Client: An exposed aspartate on Xenopus laevis beta-2-microglobulin catches my eye, because a light-chain loop of my antibody Fv gathers around it.

The target is: ESNISPPVVKVYTAEPVDFGKTNEVICYVYNYHPPRLEMRLEKNGVEIPDCKQTDPSFQHNWKYYTTKSTHVHIDKGDKVECVVSHNGNPSKKYRLDIF

The starting Fv is: VH: QVQLVQSGAEVKKPGASVKVSCKASGYLRRFLGVNWMRQAPGQGLEWMGWIVTVIDEGTYADKFQGRVTFTLDTSISTAYMELSRLRSDDTAVYYCARGSIDLMGGPDYWGQGTLVTVSS VL: DVVMTQSPLSLPVTLGQPASISCRSSQSLLNIYGRNHLHWYLQKPGQSPQLLIYLASNRFSGVPDRFSGSGSGTDFTLKISRVEAEDVGVYYCMQIFQPPLTFGQGTKLEIK

Predicted starting complex, target first:
Amino acid sequence: ESNISPPVVKVYTAEPVDFGKTNEVICYVYNYHPPRLEMRLEKNGVEIPDCKQTDPSFQHNWKYYTTKSTHVHIDKGDKVECVVSHNGNPSKKYRLDIF
Amino acid sequence: QVQLVQSGAEVKKPGASVKVSCKASGYLRRFLGVNWMRQAPGQGLEWMGWIVTVIDEGTYADKFQGRVTFTLDTSISTAYMELSRLRSDDTAVYYCARGSIDLMGGPDYWGQGTLVTVSS
Amino acid sequence: DVVMTQSPLSLPVTLGQPASISCRSSQSLLNIYGRNHLHWYLQKPGQSPQLLIYLASNRFSGVPDRFSGSGSGTDFTLKISRVEAEDVGVYYCMQIFQPPLTFGQGTKLEIK
């Protein structure tokens, strides 16, 4: 409880990226404590609405995980990011790697 | 529909190991994780643990910790469960199931089951 | 570990009549977000379990509306408004609130 553990964030797609098509973008956030965490998915700086998300749940060792996903149309040059704020700290952006 | 097709029945002697495969239709990355359960003859369901696909990391029920390992081979869309140091009371049907966000990681679509018989 | 207790363990029902199955957990399954982390499954004879109800009250895709779930906290109920022959099997509740995830003992529904 007194030990703060920052989140580890993985941003990926359900299928290989194929520009011009819709894909499921998934942001998996884990290994964090306390469970106070806010997250959103953005495309080109604009929040993507209507995402699915699990409730934060215990792993073992008193650390939490949660997952947020949505379907997004990805074109070449798009910037897709997961924005995470843990325990009231300023948010950090984690970018989907789409070369 | 999601399909999970498991490997065939196995007969093992006490002390051996068994590895059950679970092949998913489409990409495993679509799953939040893969749950593994078992059911001894005439008995109820027992959760063995799950593996989270993106980090390739298993969480095991304490009863099985140290004897069971979950792995993934994403290139062939297949999850595996290996149980070692088999005992006669490990005789059961073993199931894999998809974990989804809507179910908070819990199982929604199940494989057909794999009977593992442990006898001397 | 969270213990899930079902009742009855055996449930003979006349075809066309309602059925009710109870599931009780040793601790509350209601999380701070207001969701009950409990699922219901049916295992028909010779088959894999199939999901019926998730998060206490939501019917899974393809599940007939004669199935409904209710309850909160520690007490949950699965109801079948009119039992059909295809409903025969063993019903399990499952908590997904915390590992290890656990099932109830099962309720065997039979047509008498």

Consultant: That is target D55. I mark heavy-chain residues H: and light-chain residues L:, leave target residues unprefixed, and number each chain sequentially. None of these binders has been made or tested, so every structure and binding effect is a prediction.

At the start, D55 forms a salt bridge with L:R35 and hydrogen bonds with L:N31 and L:H37. The heavy chain covers a sheet surface bearing Y12, Y28, Y30 and Y65.

Client: Does binding survive H:Y27→F with H:I101→L intact?

Consultant: No, it is predicted to weaken. H:F27 still rests against E15 and P16, but H:L101 keeps only T67, giving up K52, Q53 and T54. The isoleucine's shape may suit that stretch better, though the paired substitutions prevent a firm attribution.

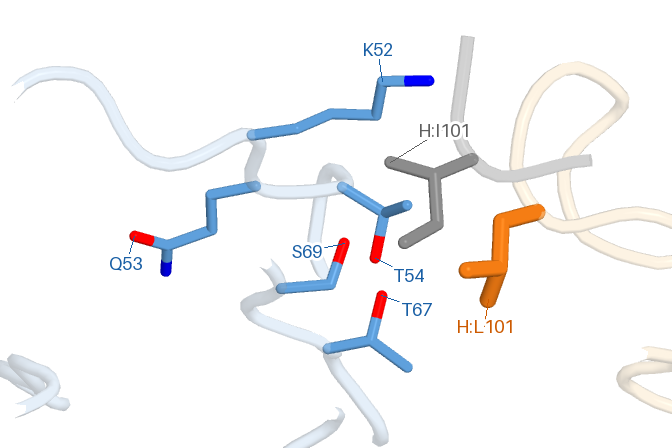
H:I101→L beside target K52, T54 and T67, with the old side chain gray, the new one orange and target residues blue. Only one of the repeated predictions is pictured each time, with dashes for its possible hydrogen bonds; the text follows the consensus of the predictions, so the two can differ.

Client: With H:D102→E and H:M104→P, does the binder become less sticky?

Consultant: No, it is modelled as about equally sticky, so the start remains the running best. The longer acid loses the K52 salt bridge and approaches the like-charged E24. The proline trades contact with T54 and D55 for a backbone hydrogen bond to Y65. Gains and losses may cancel.

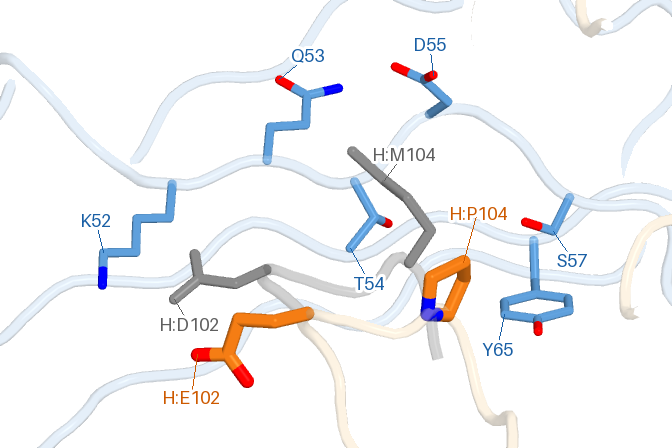
H:D102→E and H:M104→P with target K52, T54, D55 and Y65.

Client: What is your best estimate for L:Y33→D with L:R35→N: is binding strengthened, weakened or preserved?

Consultant: Greatly weakened, by this estimate. The original CDR-L1 tyrosine lies against D55 and P56, and the arginine pairs with D55. The mutant has no reliable predicted placement, so I can only infer that removing a positive charge and adding a negative one beside D55 is unfavorable.

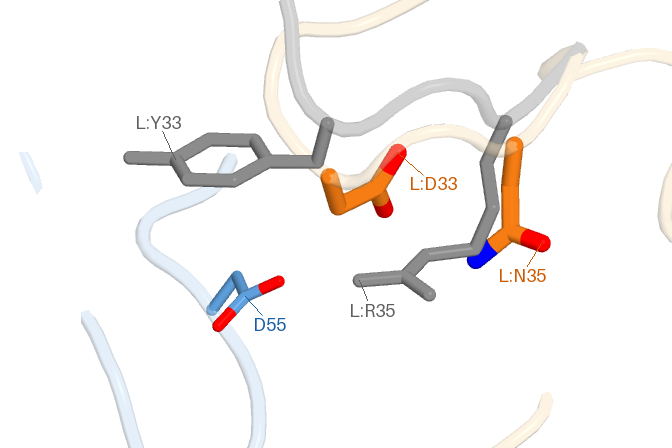
L:Y33→D and L:R35→N with target D55, the old binder overlaid on the new pose.

Client: Hypothetically, would H:L32→T with H:T59→N make binding worse or better?

Consultant: Neither, in the prediction, and the pair is dropped. The smaller H:T32 leaves Y28 and only grazes T67, while H:N59 settles closer against target H60, perhaps compensating.

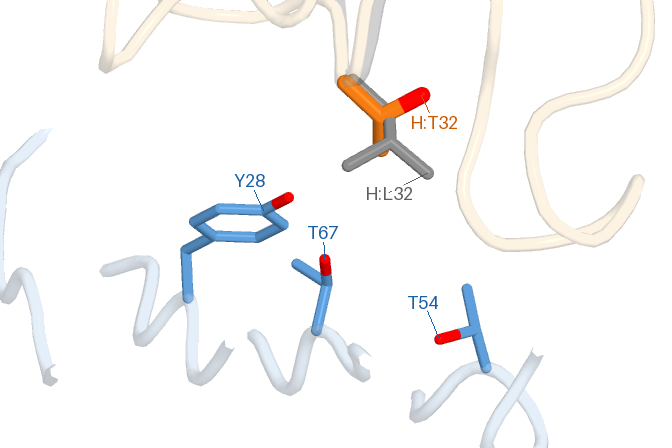
H:L32→T with target Y28, T54 and T67.

Client: Is the mutant with H:M104→N and L:L101→R likely to gain or lose affinity?

Consultant: It is predicted to gain, and becomes the running best. Where the CDR-H3 methionine leans on T54 and D55, asparagine hydrogen-bonds to S57 and, through its backbone, to Y65. In CDR-L3, arginine replaces a leucine with no lasting target contact and also bonds to Y65. Supplying partners for these polar groups plausibly helps, but the credit cannot be divided.

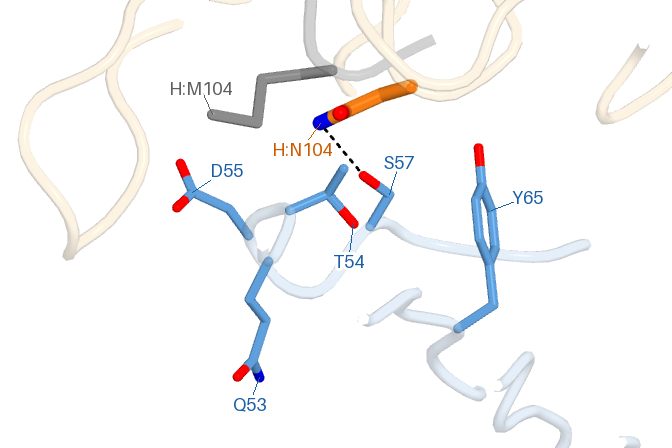
H:M104→N with target T54, D55, S57 and Y65.

Client: Suppose someone swaps in H:R30→S and L:I32→F. Is that an upgrade for binding?

Consultant: Yes, a predicted upgrade, and both carry forward. The serine gives up a salt bridge with E15 and merely brushes A14, while neither residue at L:32 holds a steady contact with the target. The contacts do not explain this gain.

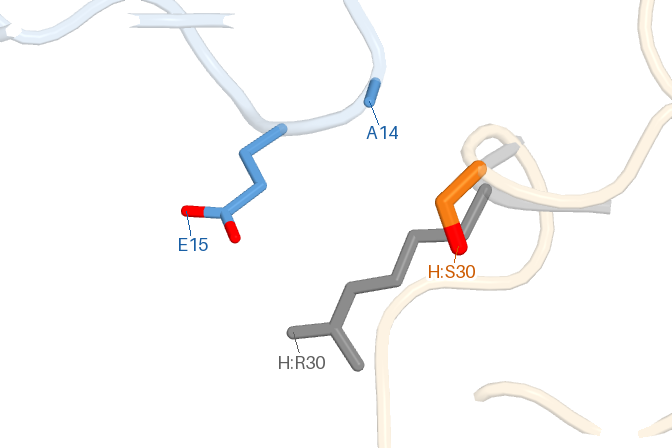
H:R30→S with target A14 and E15.

Client: Does binding survive H:I55→V intact?

Consultant: Yes, intact as modelled, though the running best keeps isoleucine. Valine meets the same K10, Y28 and Y30, suggesting that this CDR-H2 position can spare a carbon.

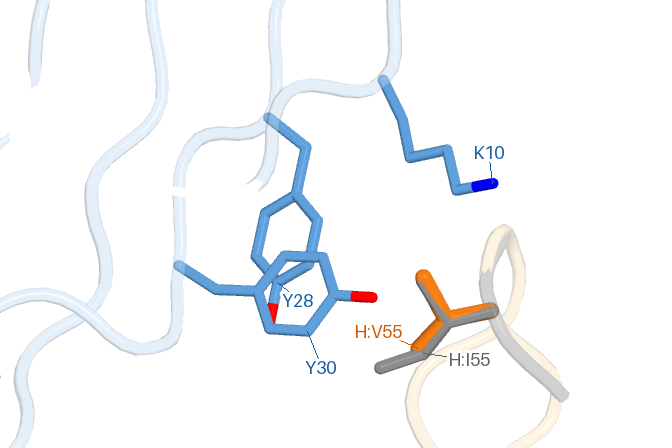
H:I55→V with target K10, Y28 and Y30.

Client: With H:R29→L and H:N104→P, does the binder become less sticky?

Consultant: Yes, far less sticky in the prediction. H:L29 loses the arginine's hold on Y12 and A14. Proline keeps the backbone bond to Y65 and touches T54, but loses the bond to S57. Proline here appears tolerated when it replaces methionine, so any cost may lie in losing asparagine's amide. Either substitution could contribute.

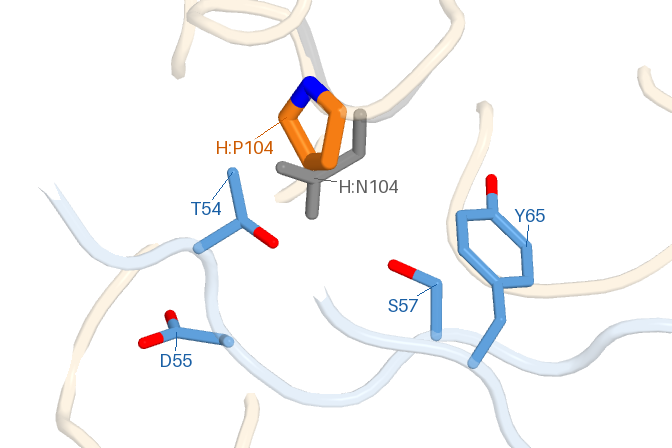
H:N104→P with target T54, D55, S57 and Y65.

Client: By your best estimate, does H:R29→Q strengthen, weaken or preserve binding?

Consultant: Preserves it, by this estimate, and the arginine stays. Glutamine only skims Y12, T13, A14 and I26, while H:Y27 and H:S30 pick up contact with A14. A positive charge at H:29 therefore seems dispensable.

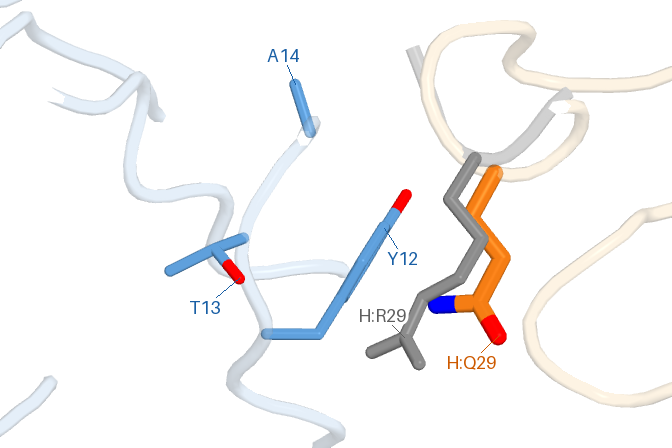
H:R29→Q with target Y12, T13 and A14.

Client: Would H:I55→V together with L:P99→S make binding worse or better?

Consultant: Much worse, as computed. The valine again retains K10, Y28 and Y30. Serine, however, abandons the proline's contacts with F58 and Q59, and neighboring L:Q98 also loses F58. Since the valine alone is neutral, L:P99→S is the likely cause. The proline ring may both cover F58 and hold CDR-L3 in shape.

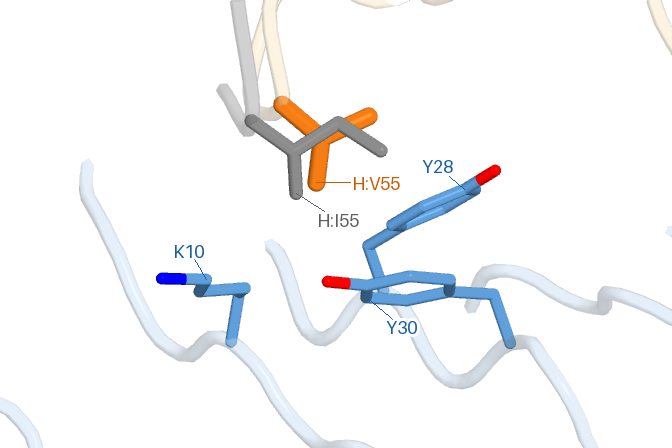
H:I55→V in this double mutant, with target K10, Y28 and Y30.

Client: Assess whether L:H37→R is likely to gain or lose affinity.

Consultant: It is expected to gain, and joins the running best. By this stage the histidine only grazes S57, whereas the longer arginine hydrogen-bonds to it. H:N104 also gains bonds to T54 and the D55 backbone, so the benefit may come from a tighter polar network across both chains.

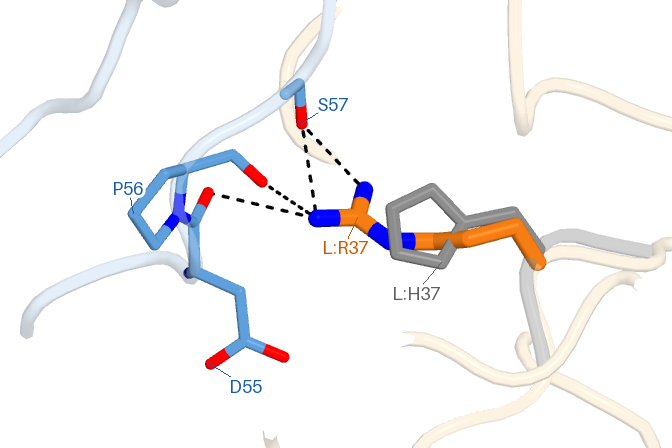
L:H37→R with target D55, P56 and S57.

Client: Suppose someone swaps in L:Y33→K and L:F97→M. Is that an upgrade?

Consultant: No, a predicted downgrade. Lysine stays against D55 but loses P56, and methionine hardly reaches F58, where the phenylalanine sits snugly. Aromatic surface seems to matter at one or both positions, and another positive charge near D55 does not make up for it.

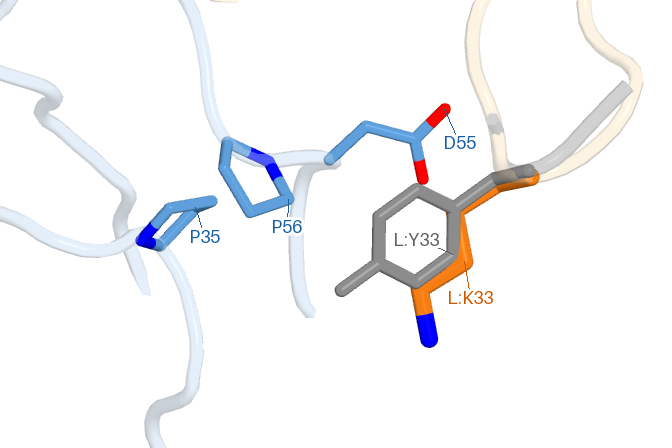
L:Y33→K with target P35, D55 and P56.

Client: Does binding survive H:V54→W with H:T59→S intact?

Consultant: No, predicted binding weakens sharply. Tryptophan keeps K10 and Y12 but loses Y28, and adjacent H:I55 loses K10. The serine gives up only a faint touch on target H60. I suspect the large ring fits poorly where valine nestles, although no mutant isolates it.

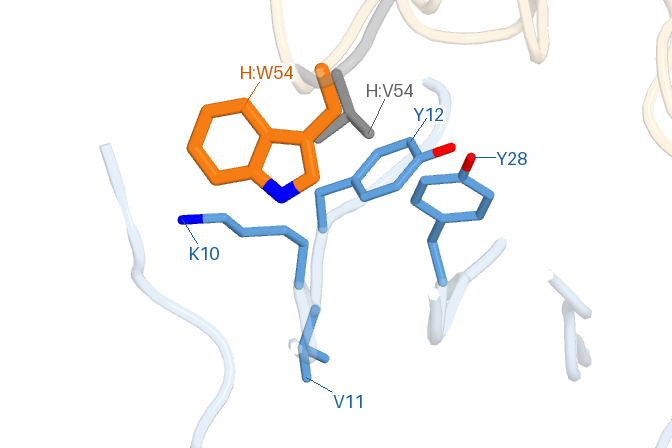
H:V54→W with target K10, Y12 and Y28.

Client: With H:I55→Y and L:P99→W, does the binder become less sticky?

Consultant: Yes, it is modelled as less sticky. Tyrosine holds Y28 and Y30 but not K10, and tryptophan lies against target H60 instead of F58. Either larger ring may be a poorer fit than the compact residue it replaces.

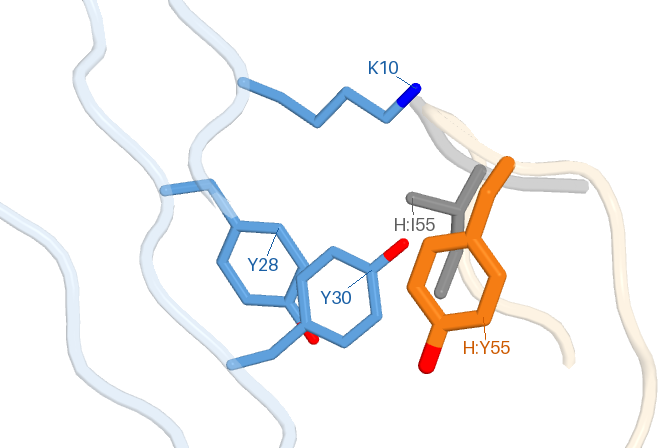
H:I55→Y with target K10, Y28 and Y30.

Client: Which design comes out best overall?

Consultant: The one carrying H:R30→S, H:M104→N, L:I32→F, L:H37→R and L:L101→R. It is predicted to bind far better than the start, with a confidently modelled interface.

Its sequence is: VH: QVQLVQSGAEVKKPGASVKVSCKASGYLRSFLGVNWMRQAPGQGLEWMGWIVTVIDEGTYADKFQGRVTFTLDTSISTAYMELSRLRSDDTAVYYCARGSIDLNGGPDYWGQGTLVTVSS VL: DVVMTQSPLSLPVTLGQPASISCRSSQSLLNFYGRNRLHWYLQKPGQSPQLLIYLASNRFSGVPDRFSGSGSGTDFTLKISRVEAEDVGVYYCMQIFQPPRTFGQGTKLEIK

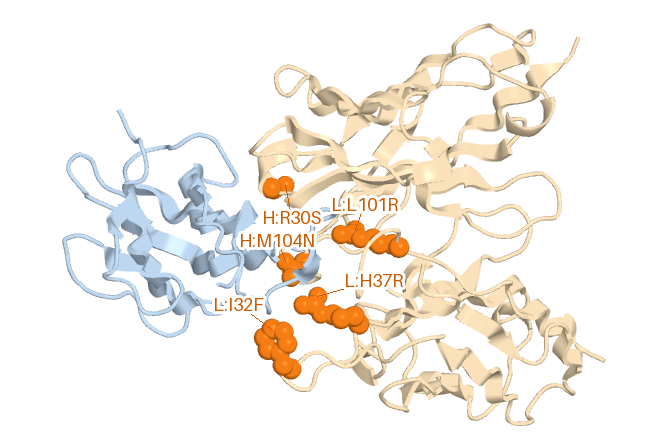
The final complex, with the target pale blue, the binder pale orange and side chains that differ from the start as orange spheres.

Client: What does this target want from a binder?

Consultant: Around T54, D55, S57 and Y65, the predictions favor hydrogen-bonding and positively charged partners: L:N31 and L:R35 at D55, L:R37 at S57, L:R101 at Y65, and H:N104 linking them. Of these, only L:R37 shows its benefit in isolation.

They also favor compact, branched hydrophobic side chains against K10 and Y28, with valine at H:54 and isoleucine or valine at H:55. Elsewhere they favor keeping the rings of L:Y33 over P56, and of L:F97 and L:P99 against F58. The arginines at H:29 and H:30 look replaceable.

The warnings rest mostly on paired substitutions, but the predictions argue against acid in place of D55's partners, bulky aromatics at H:54 and H:55, and changes that strip away the S57 hydrogen bonds or the cover on F58.